The binder covered a patch of strands and neighbouring loops on a YtkA-like domain-containing protein from an unclassified Marinomonas, a surface that mixed aromatic and aliphatic side chains with a few charges. Every structure and every effect on binding described here was computed, and none was measured.

Target sequence: MHFRFLLFSISLISSHCVVAAETCEPIDNAWILLTSGSFELSARSQPKEINTSKPFDLIVNICHNKQAYIGSLKFDAQMPMHKHGMNYQASITNQNNGQYLIQGSLLHMPGLWRFSFTLDSLKQPIFYHYALP

Starting binder, a 68-residue minibinder: MDEDTEKYEAFLEELEKLIEEAEYDDEEQRQDFRQAFRQLRERGRKRLPKFVKNKKSYLKIFKDYLRK

Here is the predicted structure of the unmutated complex.
């Protein structure tokens, strides 16, 4: 006599990935780390070293309440004492996961620069001050 | 404590004193320089030898802003 166990296909509750959607962590090798209220911004540059008159990119990650920020980002860099900005616009690619790629930034002279990260939901930009030697 | 660490710390003491004792046009300018100091300190701690190489240039940047 053969006893065949009919394994019921258990209706595994396969419906939900239990991982919290969009767990937001700082990017690897960030050297820009900023907090404004419930917002956390991390960024690094490519190349690692920003040099006068050489283009660079910023890889940016923005968390809101530990979740990926979903919204627009504007970026600018100015020298506070002279009101001098970057020559022209970096382009920004929103990767729709809290990450942004800012391409084609250039600082044309040494000195103190203020990076401004403007988010939709904040009245004030988030500032990072970069001393370019 | 090694030589680079001593130079880094001496630089930070000099810079902090300059920033705290300076006269500013308004509170926004004061906070800009305080943020610049904190952010420079944090970045320098992660790359100490390179930062110490540039300490004169960094100090000059802040001195030129605060005296001009």
């Amino acid at each position: 006599m053969h006893f065949r166990f009919l394994l019921f296909s258990i209706s595994l509750i396969s419906s939900h990935c239990v991982v919290a959607a969009e767990t937001c962590e700082p990017i690897d090798n960030a050297w820009i780390l900023l907090t404004s209220g419930s917002f956390e911004l991390s960024a690094r540059s490519q190349p690692k070293e920003i040099n006068t008159s050489k283009p660079f990119d910023l890889i940016v990650n923005i968390c809101h309440n530990k979740q990926a920020y979903i919204g627009s980002l504007k970026f600018d860099a100015q020298m506070p004492m002279h009101k001098h900005g970057m020559n022209y616009q970096a382009s920004i690619t929103n990767q729709n996961n809290g990450q942004y790629l800012i391409q084609g930034s250039l600082l044309h002279m040494p000195g103190l620069w203020r990076f401004s990260f403007t988010l939709d939901s904040l009245k004030q930009p988030i500032f990072y001050h970069y001393a370019l030697p | 404590m090694d030589e680079d660490t001593e130079k880094y710390e001496a630089f930070l003491e000099e810079l902090e004193k300059l920033i705290e004792e300076a006269e500013y046009d308004d509170e926004e300018q004061r906070q800009d320089f305080r943020q610049a100091f904190r952010q420079l300190r944090e970045r320098g701690r992660k790359r100490l030898p390179k930062f110490v190489k540039n300490k004169k240039s960094y100090l000059k940047i802040f001195k030129d802003y605060l005296r001009k």

At the start, the binder's second helix lay along the target strand running from Tyr128 to Tyr130, with binder Glu28 and Asp32 forming salt bridges to target Arg114. Arg47, in the binder loop that followed, reached target Lys48 and Glu49. The third helix covered target Met81, Gly111, Leu112, Ala131 and Pro133.

The mutant Q29G+Q35E+Y65F was predicted to bind far more weakly than the starting design. Binder Gln29 had grazed target Met81, Gln35 had rested on target His129, and Tyr65 had packed against target Met81 and Leu112 while hydrogen-bonding to the Leu112 backbone. The changes put a flexible glycine in a helix, added a charge and removed a hydroxyl, but no reliable pose remained to separate their effects.

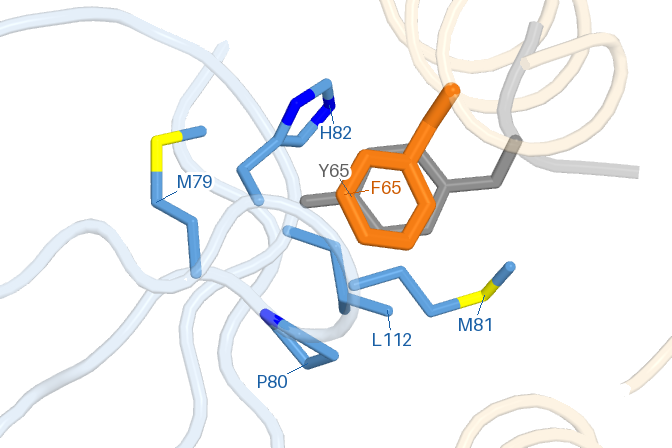
Y65F beside target Met81, His82 and Leu112, with the old side chain gray, the new one orange and target residues blue, as in all close-ups. Only one of the repeated predictions is pictured each time, with dashes for its possible hydrogen bonds; the discussion ignores those that don't recur across predictions.

R38K+Q39H greatly improved the modelled interface and became the working design. Binder position 38 made no lasting contact as either residue. His39 kept the glutamine's packing on target Tyr128 and its hydrogen bond to the His129 backbone, and also packed against His129. A flat, polar ring plausibly suited this aromatic stretch, although the two changes were not tested apart.

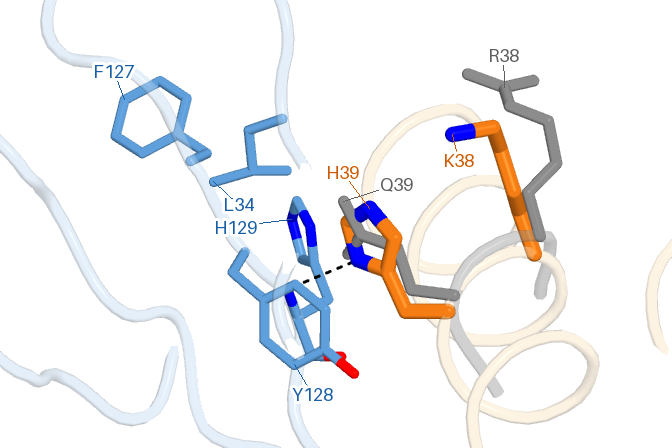
Q39H and R38K with target Leu34, Phe127, Tyr128 and His129.

With Q29I+E42A came a large predicted loss, and the complex could no longer be placed with confidence. Neither binder Gln29 nor Glu42 had held a steady contact with the target, so the contacts offered no explanation.

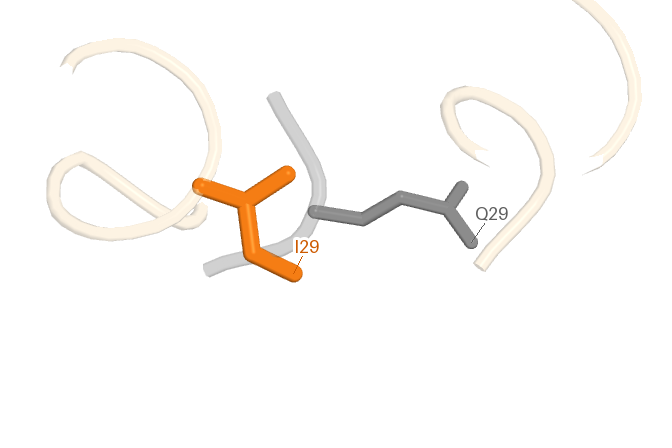
Q29I, with no target residue near enough to draw.

F33H+A36P was predicted to be severely damaging and also left the pose uncertain. Binder Phe33 had packed on target Met81, and Ala36 on target Leu112. Proline probably disturbed the second helix where it met the strands, though the more polar histidine may have contributed.

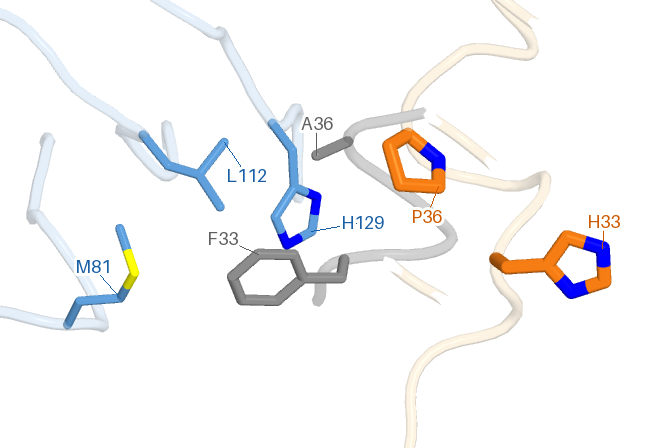
A36P and F33H, laid onto the earlier design's pose, with target Met81, Leu112 and His129.

E42A+R47N+K50E was predicted to strengthen binding and was carried forward as the working design. Binder Ala42 packed on target Ile32, where the glutamate had found no partner. Arg47 had formed a salt bridge with target Glu49 but sat close to the positive Lys48; neutral Asn47 packed on Lys48 and hydrogen-bonded to Glu49, which may have suited this mixed-charge loop better. Binder His39 also reached target Ile32 and Leu34. The predicted gain came even though binder Glu50 brought a like charge next to Glu49.

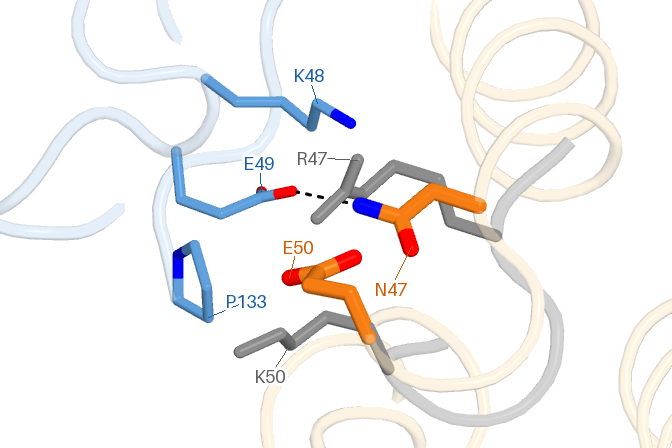
R47N and K50E with target Lys48, Glu49 and Pro133.

The modelled interface deteriorated with E50L+I61M. Binder Leu50 still packed on target Glu49, without the charge repulsion. Met61, however, kept only target Gly111 and Ala131, whereas Ile61 had also touched Leu112 and Leu132. The branched isoleucine seemed the better fit to this hydrophobic patch.

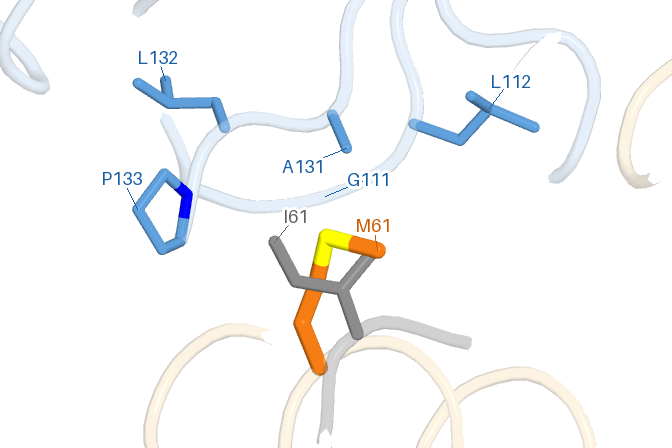
I61M with target Gly111, Leu112, Ala131, Leu132 and Pro133.

A36I+Y58I was predicted to weaken binding sharply, and no dependable pose emerged. Binder Ala36 had fitted against target Leu112 and His129, perhaps with little room for a larger side chain. Binder Tyr58 had covered target Ala131 and Pro133 with a broad ring that isoleucine lacked. Either change could have been responsible.

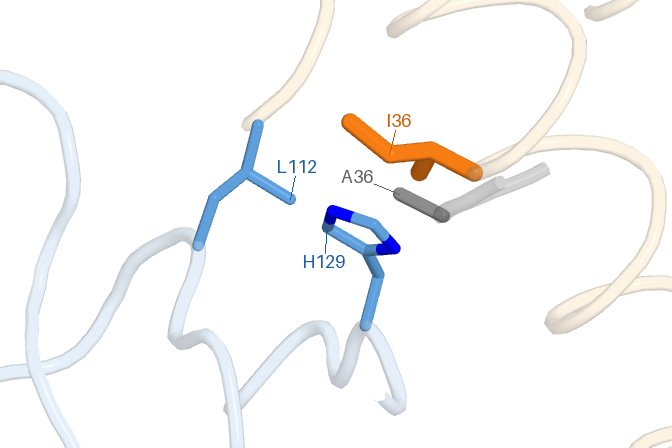
A36I beside target Leu112 and His129.

For A42V+R43M, the prediction was much weaker binding. In the working design, binder Arg43 packed on target Trp31 and Tyr130, formed a salt bridge with Glu49, and hydrogen-bonded to Tyr130 and the Ala131 backbone. Methionine, with neither charge nor side-chain hydrogen-bond donors, kept only the Tyr130 packing. Binder Val42 also lost the alanine's contact with target Ile32.

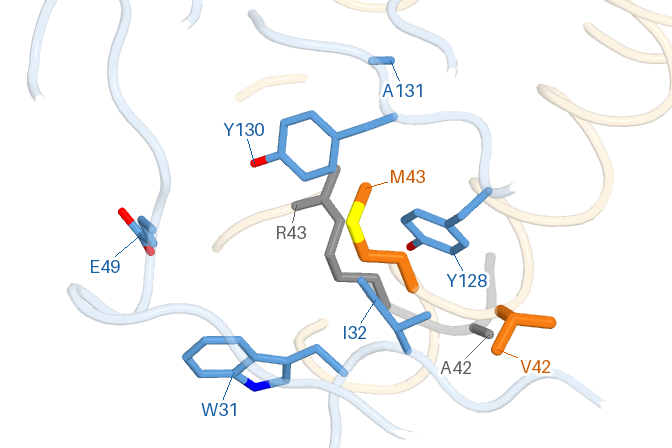
R43M and A42V with target Trp31, Ile32, Glu49, Tyr128, Tyr130 and Ala131.

Q29Y+R43M brought a large predicted loss. Binder Tyr29 packed on target Met81 just as the glutamine had, while Met43 only brushed target Tyr128, and binder Asn47 lost its hydrogen bond to target Glu49. Two poor mutants sharing R43M suggested that the arginine's polar network mattered.

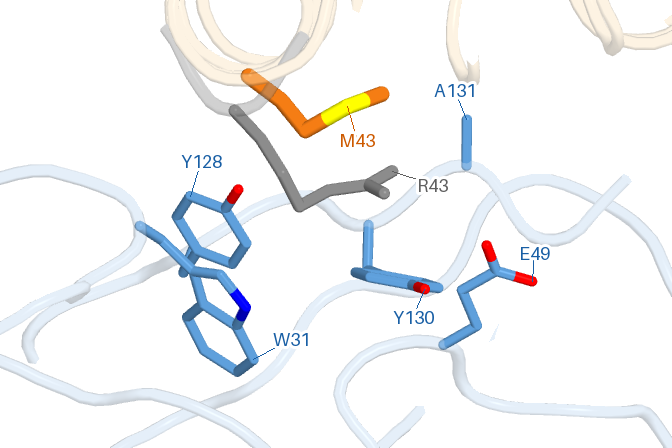
R43M with target Trp31, Glu49, Tyr128, Tyr130 and Ala131.

E50G+Y65L was predicted to be tolerated, with no clear gain, and was not adopted. Binder Gly50 gave up both packing and repulsion at target Glu49. Leu65 retained the tyrosine's contacts with target Met81 and Leu112 but not those with His82 and Gly111. A smaller hydrophobic side chain apparently sufficed, which cast doubt on the missing hydroxyl as the problem in the earlier mutant containing Y65F.

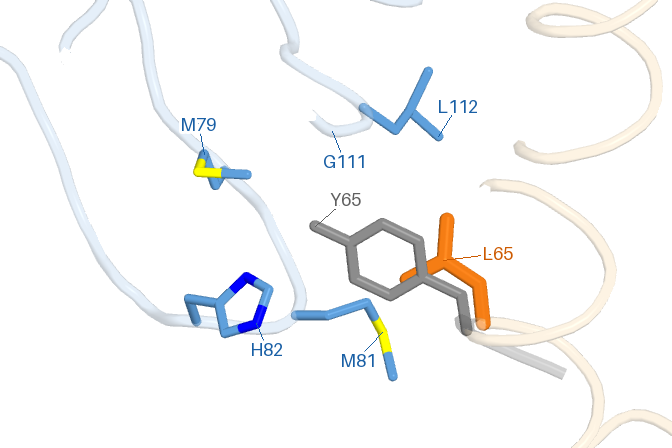
Y65L with target Met79, Met81, His82, Gly111 and Leu112.

E20D+F33I was predicted to be advantageous and became the working design. Binder position 20, in the first helix, had no steady target contact before or after, and Ile33 lost the phenylalanine's packing on target Met81 and Leu112. The contacts did not explain the improvement, although they suggested that a ring at position 33 was unnecessary.

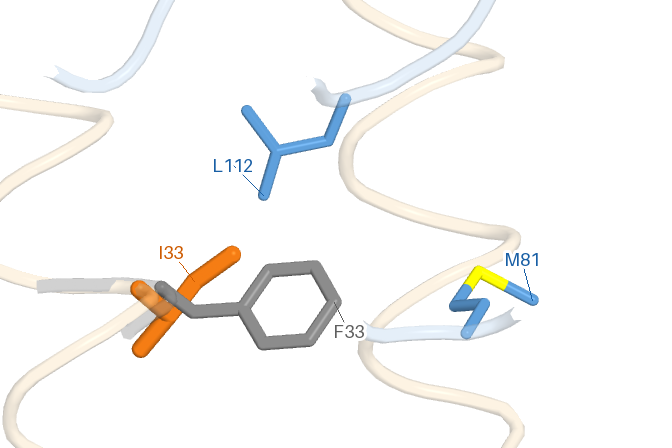
F33I with target Met81 and Leu112.

The modelled interface deteriorated badly under D32S+Q35S+E50T. Binder Ser32 hydrogen-bonded to target His129 but could not replace the aspartate's salt bridge to Arg114. Ser35 shifted from target His129 to Tyr128, Thr50 left target Glu49, and binder His39 lost target Ile32 and Leu34. Since glycine had been tolerated at position 50, the serines were the likelier cause, with the new hydrogen bonds apparently too little compensation.

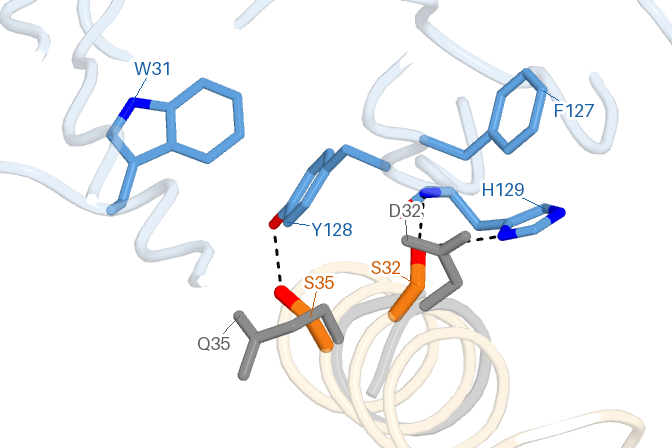
D32S and Q35S, with the old binder laid onto the new pose, beside target Trp31, Phe127, Tyr128 and His129.

E21K+D25E+F37Y left predicted binding about the same and was not kept. None of these binder positions held a steady target contact before or after, which probably explained why even a charge reversal made little difference.

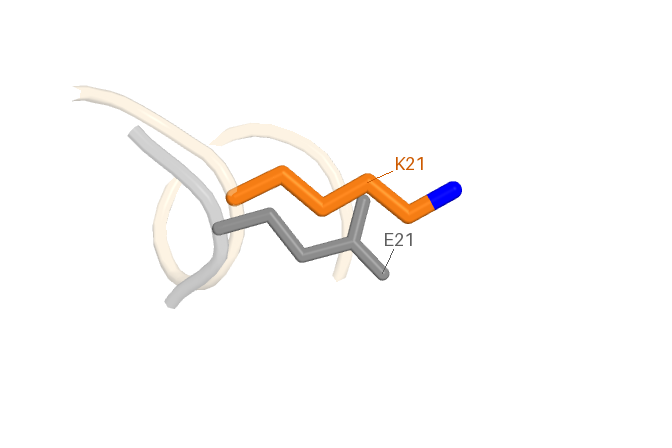
E21K, with no target residue within drawing range.

The modelled interface was essentially unchanged by D25E+K56D, so the working design stood. Binder position 25, in a loop, and position 56, in the third helix, both stayed clear of the target.

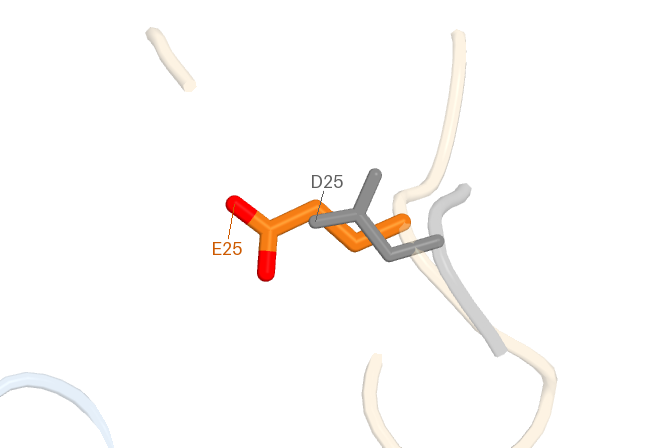
D25E, with no target residue close enough to show.

H39D+Y58V was predicted to bind far more weakly. Binder Asp39 preserved the packing on target Tyr128 and the hydrogen bond to the His129 backbone, but no longer reached Ile32 or Leu34. Val58 lost target Ala131 and Pro133 altogether, and binder Arg43 lost its salt bridge to target Glu49. Replacing both rings with short side chains probably left too little surface covered.

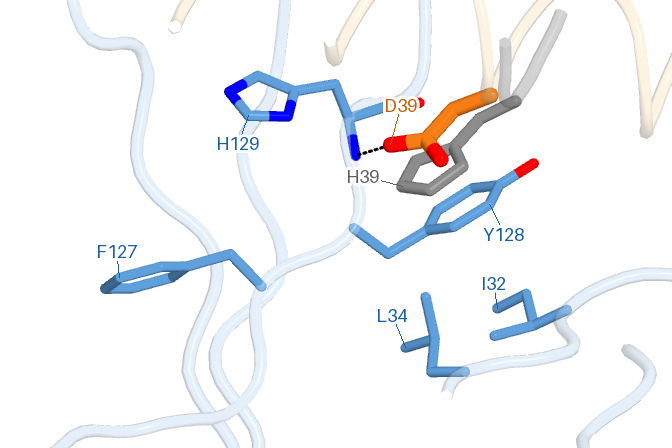
H39D with target Ile32, Leu34, Phe127, Tyr128 and His129.

N47D+E50D+D64S was predicted to be highly damaging. Binder Asp47 gained a salt bridge to target Lys48 but lost the asparagine's hydrogen bond to Glu49. Asp50 kept a like charge near Glu49 without packing on it, and Ser64 lost a marginal contact with target Met81. Binder Arg43 also lost its salt bridge to Glu49 and its hydrogen bond to target Tyr130, so the added negative charge may have upset that network.

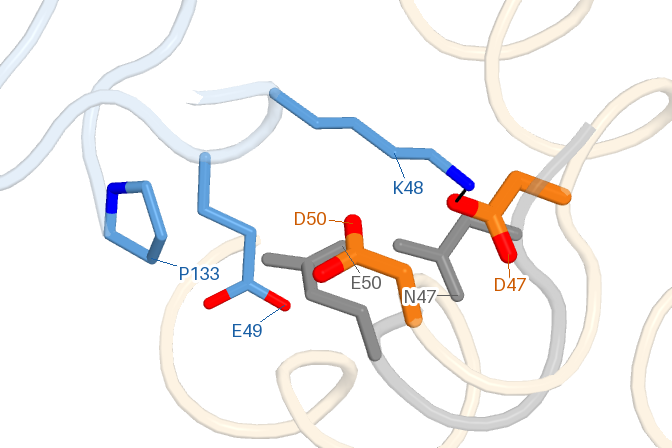
N47D and E50D with target Lys48, Glu49 and Pro133.

Predicted binding held level with E14K+Q29I, which was not adopted. Neither binder position touched the target steadily, before or after. Binder Lys38 and His39 lost target Ile32, and Ala36 lost target His129, at no evident cost. Isoleucine at position 29 was thus acceptable in this background, despite the earlier result with Q29I+E42A.

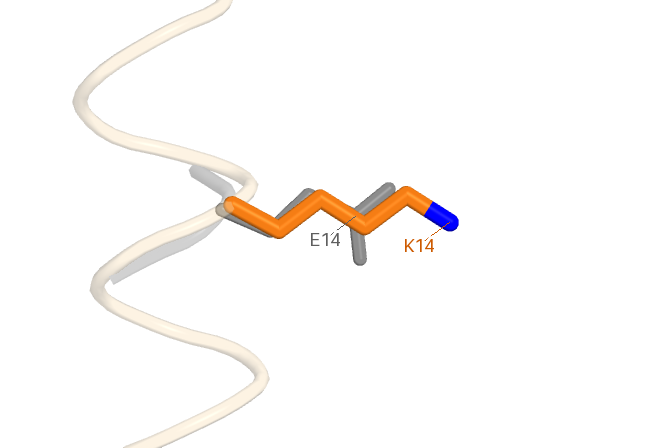
E14K, with no target residue nearby to draw.

E28D+Y58F was predicted to be neutral and did not replace the working design. Binder Phe58 packed on target Ala131 and Pro133 as the tyrosine had, suggesting that the ring mattered more than its hydroxyl. The shorter Asp28 lost its salt bridge to target Arg114, and the binder's contacts with target Ile32 lapsed, yet neither appeared essential.

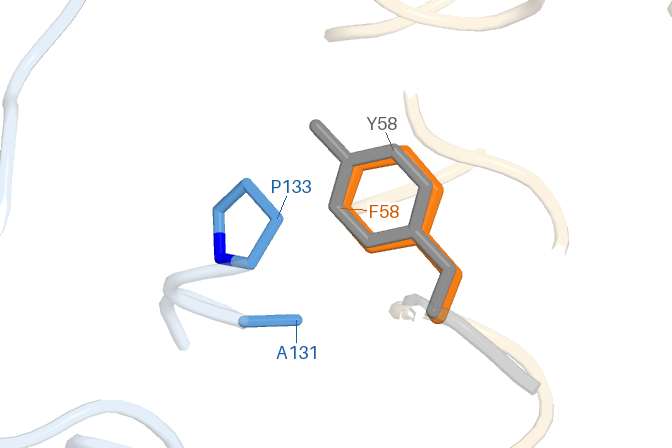
Y58F with target Ala131 and Pro133.

The best design overall carried E20D+F33I+R38K+Q39H+E42A+R47N+K50E. It had a confidently modelled interface and was predicted to bind far more tightly than the start.

Final binder sequence: MDEDTEKYEAFLEELEKLIDEAEYDDEEQRQDIRQAFKHLRARGRKNLPEFVKNKKSYLKIFKDYLRK

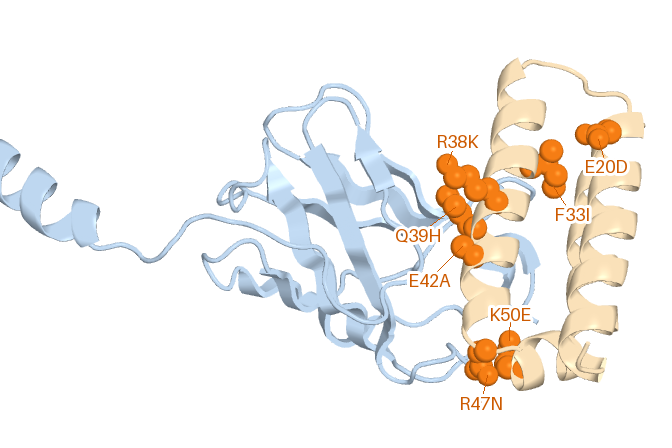
The whole final complex, with the target pale blue, the binder pale orange and side chains that differ from the start as orange spheres.

The predictions favored a second helix carrying Asp32 against target Arg114 and His129, a small Ala36 against target Leu112, and His39 along target Tyr128 and the His129 backbone. They also favored Arg43 linking target Trp31, Glu49, Tyr130 and Ala131, with neutral Asn47 beside the target's Lys48 and Glu49. On the third helix, they preferred an aromatic ring at position 58 over target Ala131 and Pro133, isoleucine at 61 over target Gly111 and Leu112, and a hydrophobic residue at 65 against target Met81. Binder positions 14, 21, 25, 28, 37 and 56 accepted the substitutions tried.

Because changes always came in groups, these preferences remained inferences. The predictions argued against proline or added bulk at binder position 36, serines at 32 and 35, methionine at 43 or 61, aspartate at 39 or 47, and aliphatic replacements for the ring at 58.